# Fitting a nanobody to a basic face of a GntR-type domain

The target, an HTH GntR-type domain-containing protein from Eubacteriales, posed a problem of mixed chemistry. Its site combined arginines and lysines with an aspartate, neutral polar groups and a few hydrophobic side chains. Covering such a surface strips water from charged groups, a cost that a binder has to repay with well-placed partners.

Target sequence: MMNWAIDTKERLYQKLADEIFFRVLHGEFPPGSKLPSRTVLIKEANTSQDTLRKALVQLTVQKVLFKTRQGVYVTSDEQVLKKVRQQYIERTISKCQSALKKVNCEANIQIENEFE

Starting nanobody: QVQLVESGGGLVQAGGSLRLSCAASGNTYSNNVMGWYRQTPGSQRELVATIASDGRYYAGNTNYVDSVKGRFTISGDNAKNTVYLQMSSLKPEDTAVYYCNLDSEDGETGEYYDYWGQGTQVTVSS

Nothing here was measured: both the structures and the outcomes were computed. Residues are numbered sequentially along each chain, not by an antibody scheme.

## CDR1 and CDR3 against the basic side chains

The first mutant carried Y112→A in CDR3, removing a ring that lay against target R38. Of the two, the starting design was predicted to bind better than the mutant. The alanine variant could not be placed reliably, but aromatic rings often stack well on arginine, and a methyl group probably could not fill that role.

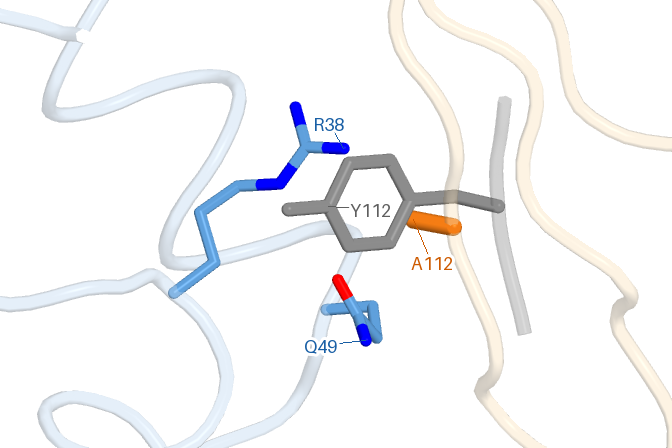
Y112→A is shown near target R38 and Q49, with the old side chain gray, the new one orange and target residues blue. In every panel, a dashed line is a polar contact in that particular model; the description keeps to bonds found in a majority of the models.

N32→S shortened a CDR1 residue that only grazed target R53. The prediction suggested a large loss of binding. No dependable pose emerged, and so faint a contact did not explain the result; the asparagine may have helped shape its loop.

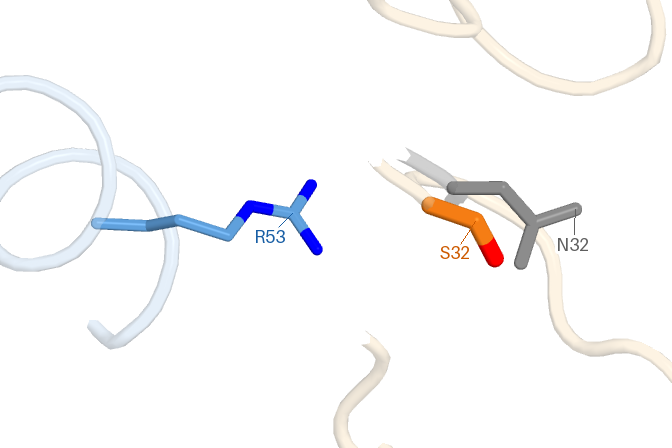
N32→S is laid onto the earlier design's pose beside target R53.

N101→Y replaced a CDR3 amide that hydrogen-bonded to target K67. Following this mutation, modelled binding was greatly impaired. The new contacts were uncertain, though tyrosine was plausibly too long to reproduce that bond.

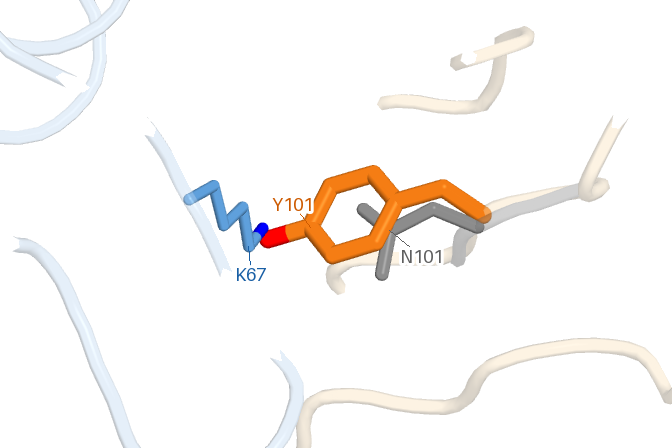
N101→Y is overlaid on the earlier pose with target K67.

D103→W altered a CDR3 aspartate that formed salt bridges with target R38 and R53, and also met R53 through packing and a backbone hydrogen bond. The starting design was by far the better predicted binder of the pair. The mutant had no trustworthy placement, probably because a bulky, neutral ring could not replace a carboxylate serving both arginines.

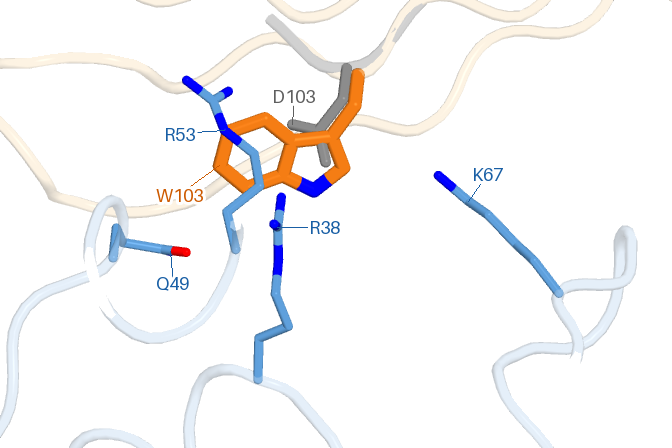
D103→W is overlaid on the earlier pose among target R38, Q49, R53 and K67.

The next mutant combined V33→P, at a CDR1 valine resting on target R53, with N101→Y, at the asparagine bonded to target K67. In the model, the pair seemed to hurt binding badly, and its geometry was unresolved. Because N101→Y had been very damaging alone, the proline's effect remained unknown.

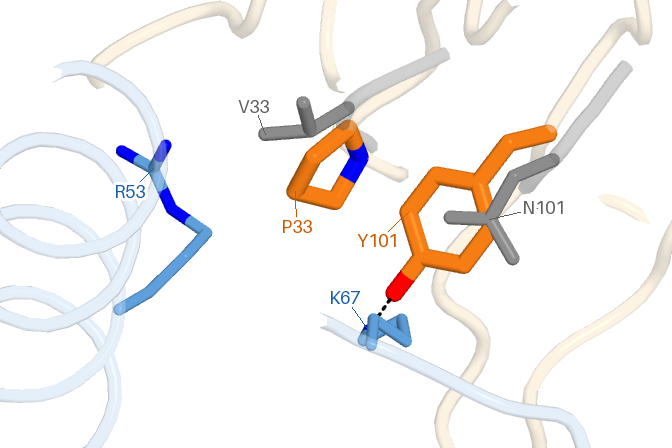
V33→P and N101→Y appear with target R53 and K67.

Y112→K put a positive charge in place of the ring against target R38. After this change, the complex showed much weaker computed binding and no convincing arrangement. Repulsion from the arginine, added to the loss of the ring, could explain why lysine cost more than alanine had.

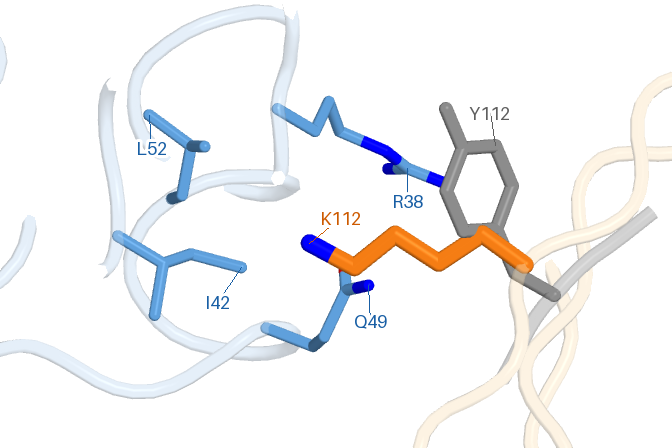
Y112→K is overlaid on the earlier pose near target R38, I42, Q49 and L52.

## Along CDR3, from target Q49 to K67

G110→D added an acidic side chain to a CDR3 position that made a backbone hydrogen bond to target Q49. Of the two designs, the mutant was the better predicted binder, and it became the best design so far. The backbone bond persisted, and binder E105 gained packing against target R53. Aspartate formed no salt bridge here, so it may have helped by restricting a flexible loop or complementing the site's overall positive charge.

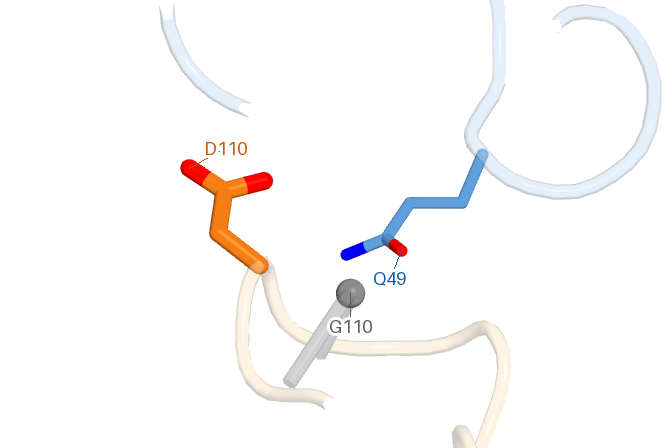
G110→D is shown beside target Q49.

On that background, D110→S and Y112→R changed both the residue bonded to target Q49 and the ring touching target R38 and Q49. The calculation pointed to a steep fall in binding, with no reliable contacts to inspect. Neither mutation was isolated, but an arginine facing target R38 would pose the same charge problem as lysine.

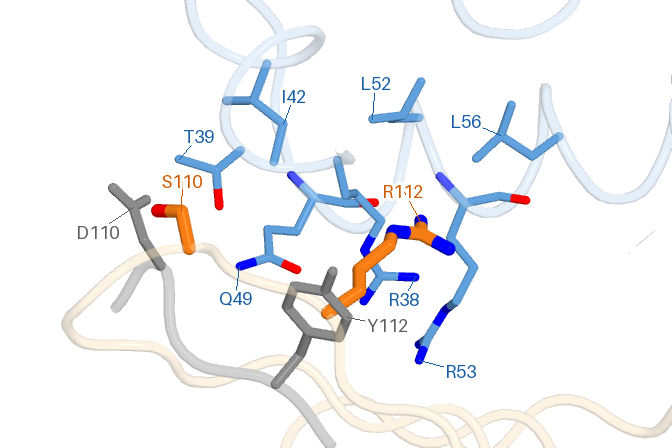
D110→S and Y112→R are overlaid on the earlier pose near target residues including R38, Q49 and R53.

D114→E lengthened the CDR3 acid that formed a salt bridge with target K67. Following the mutation, predicted binding declined. Glutamate kept the bridge, so the contacts alone did not explain the loss; its extra methylene may have made the pairing more strained or more mobile.

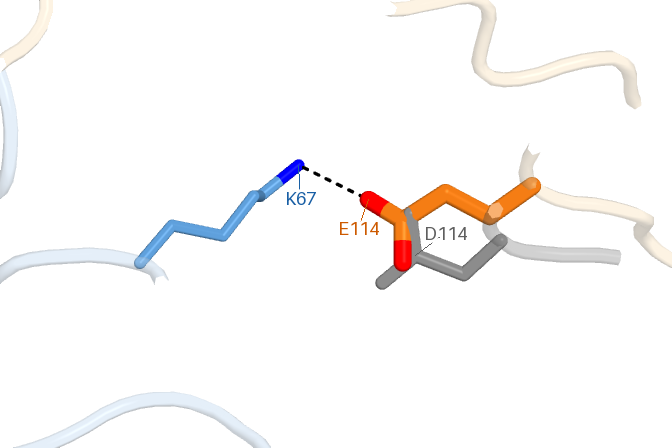
D114→E is shown with target K67.

N32→H, at the fringe of target R53, came together with E105→Y in CDR3. That glutamate lay against target Q49 and R53 and formed a salt bridge with the latter, but sat near the like charge of target D50. Between this mutant and the best design so far, the prediction strongly favored the latter. No clear pose was found, and given the earlier sensitivity of position 32, the tyrosine could not be singled out for blame.

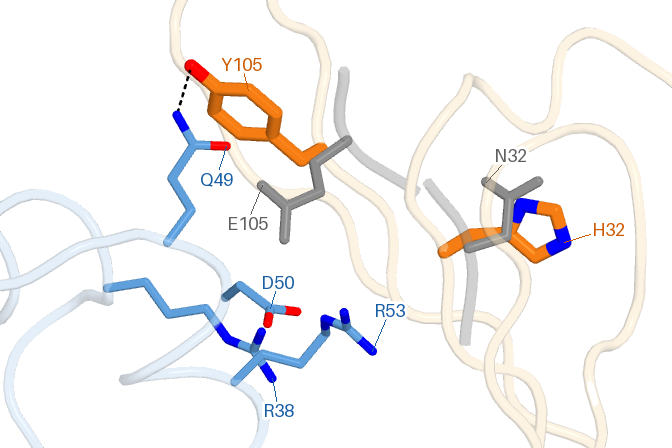
N32→H and E105→Y appear with target R38, Q49, D50 and R53.

D103→E extended the aspartate that by then paired with target R38, R53 and K67, while S104→Q enlarged a neighbor that just brushed R53. Together they appeared to weaken modelled binding severely, leaving the interface undefined. Keeping the charge was therefore not enough, although either the longer acid or the glutamine could have been responsible.

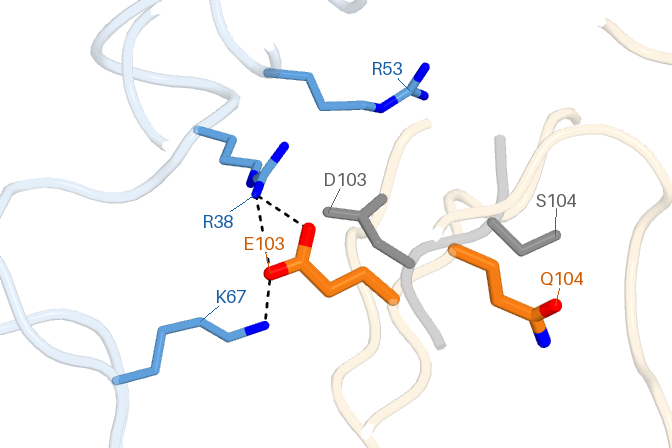
D103→E and S104→Q appear with target R38, R53 and K67.

N101→S shortened the hydrogen-bond partner of target K67, and S104→P placed a proline at the edge of target R53. With both in place, computed binding dropped sharply and the nanobody's position was uncertain. Serine may have fallen short of the lysine, or proline may have distorted the loop beside binder D103.

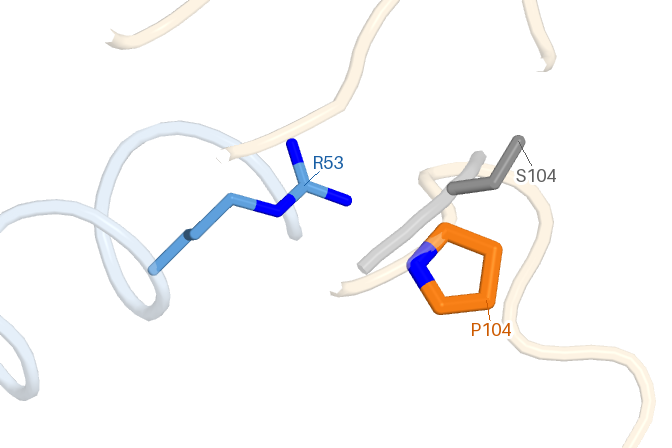
S104→P is shown beside target R53.

E111→D trimmed a CDR3 acid that scarcely reached target Q49. The best design so far was expected to bind better than this mutant. The variant gave no firm pose, and the marginal contact offered no clear explanation.

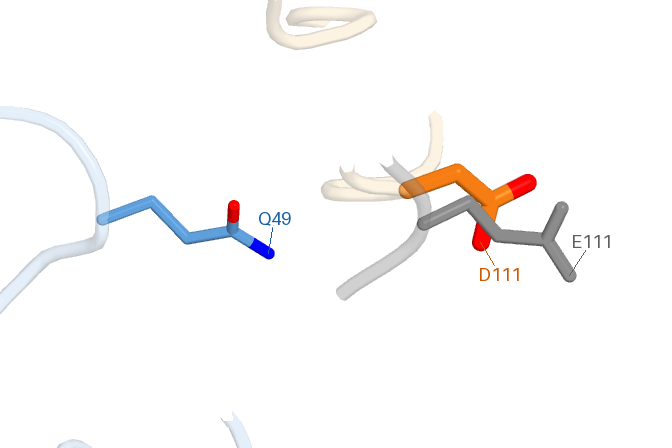
E111→D is shown near target Q49.

## Around target D50, R53 and K67

E105→I put a branched hydrocarbon in place of the glutamate that bridged to target R53, touched Q49 and lay close to D50. The prediction indicated a large gain in binding, and the mutation was carried forward alongside D110. Isoleucine nestled against target Q49, D50 and R53, and binder N31 gained a hydrogen bond to D50. Binder D110 traded its earlier backbone bond for packing on target Q49 and a hydrogen bond to that residue's main chain.

Binder D103 meanwhile lost its bridge to target R38 and its packing on R53. Relief of the repulsion from D50, together with a snug nonpolar fit, probably outweighed these losses. A salt bridge can be a poor bargain when it holds one acid beside another.

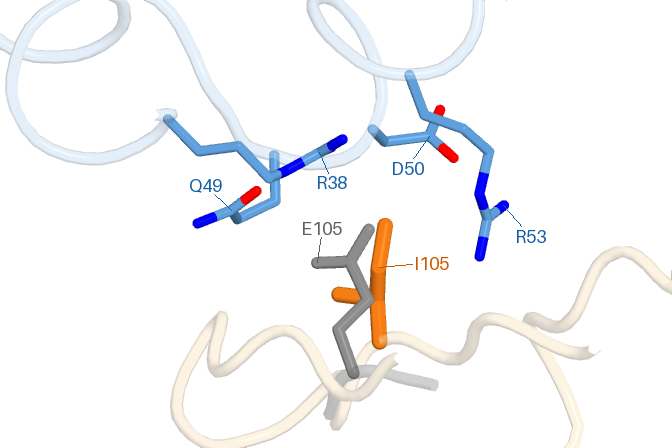
E105→I is shown among target R38, Q49, D50 and R53.

V33→L enlarged the CDR1 residue against target R53, and G107→E added an acid at a CDR3 position with no lasting target contact. Following these mutations, the complex showed improved predicted binding, and both were kept. Leucine still rested on R53, while the glutamate found no steady partner. Binder D103 regained its R38 bridge and R53 packing, framework N63 picked up contact with target V57, and binder Y112 lost a hydrogen bond to target K67. Fuller packing or longer-range attraction may have helped, but the two mutations were never separated.

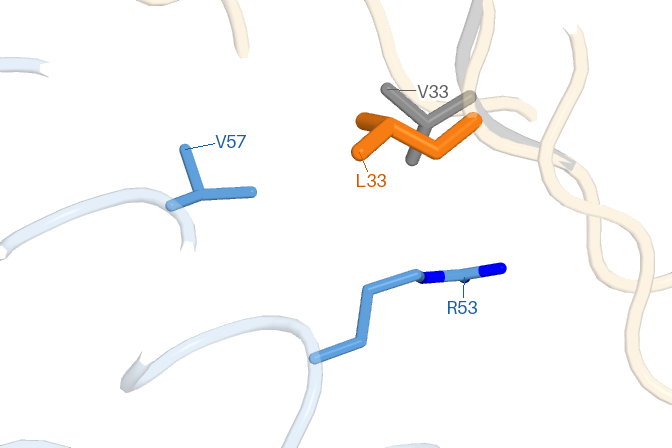
V33→L is shown with target R53 and V57.

I105→S placed a small polar group where isoleucine had covered target Q49, D50 and R53. Of the two, the best design so far remained the stronger modelled binder. Serine only skimmed Q49 and R53, while binder D110 recovered its backbone bond to Q49 and lost packing on target S48. Since serine was also neutral, isoleucine's value probably lay partly in its bulk and shape.

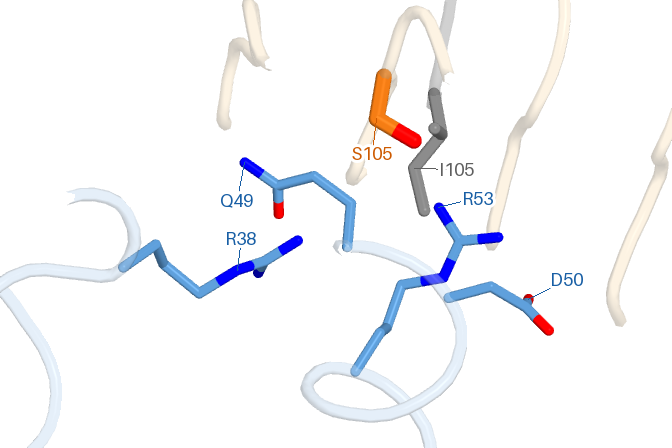
I105→S is shown among target R38, Q49, D50 and R53.

D114→Q exchanged the acid paired with target K67 for a longer, neutral amide. This seemed very harmful to computed binding, and no credible pose remained. The similarly sized glutamate had cost less, though on an earlier background, suggesting that charge mattered here as well as length.

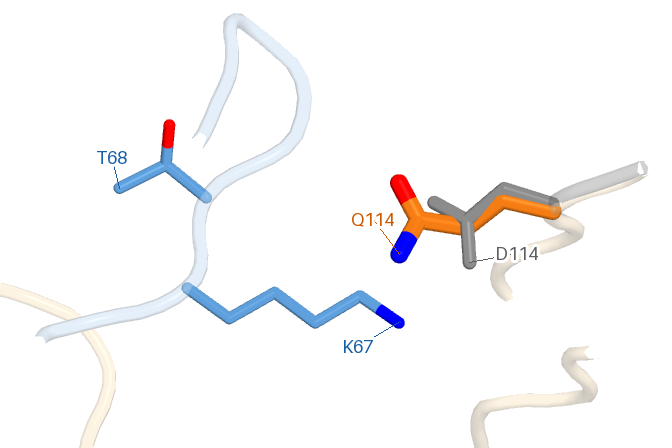
D114→Q is overlaid on the earlier pose beside target K67 and T68.

N31→S shortened the CDR1 residue that hydrogen-bonded to target D50 and R53. Afterward, predicted binding was essentially unchanged, and the asparagine stayed. Serine lost the D50 bond but still hydrogen-bonded to R53 and added a backbone bond to it, which may have balanced the exchange.

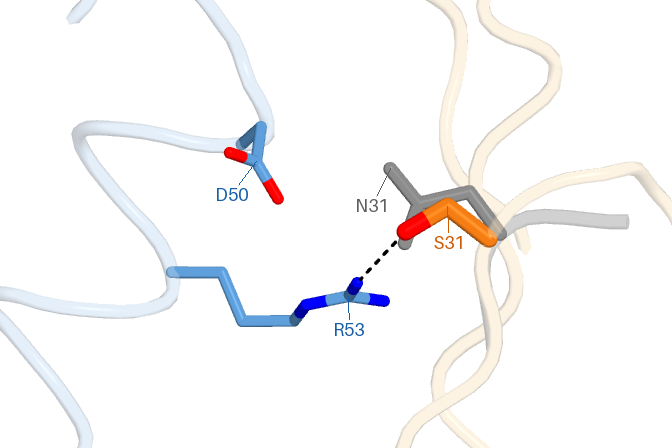
N31→S is shown with target D50 and R53.

## The interface as a whole

The best design overall carried V33→L, E105→I, G107→E and G110→D. It was predicted to bind far better than the starting nanobody, with a confidently modelled interface.

Final sequence: QVQLVESGGGLVQAGGSLRLSCAASGNTYSNNLMGWYRQTPGSQRELVATIASDGRYYAGNTNYVDSVKGRFTISGDNAKNTVYLQMSSLKPEDTAVYYCNLDSIDEETDEYYDYWGQGTQVTVSS

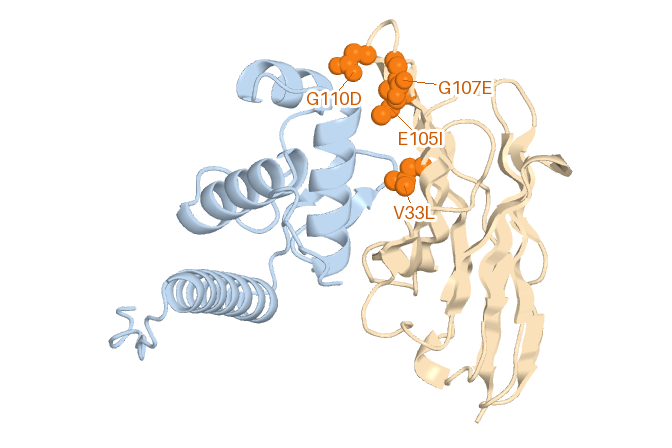
The final complex is shown with the target pale blue, the binder pale orange and side chains that differ from the start as orange spheres.

For this target, the predictions favored short acids facing the basic residues: binder D103 against target R38, R53 and K67, and binder D114 against K67, supported by the amide of N101. They also favored tyrosine at binder position 112 against target R38, aspartate at 110 beside target Q49, and a branched hydrophobic side chain at 105 across target Q49, D50 and R53. Position 31 accepted either asparagine or serine, while L33 and E107 were supported only as a pair. Framework residues Y37, Q44, L47, N63 and W116 supplied further packing but were never varied.

The predictions argued against a positive charge facing target R38, an acid at binder position 105 beside target D50, and longer or neutral replacements for D103 and D114. They also disfavored every mutant that altered binder N32, S104 or E111, alone or in combination, so light contact with the target was no guarantee that a position was free to change.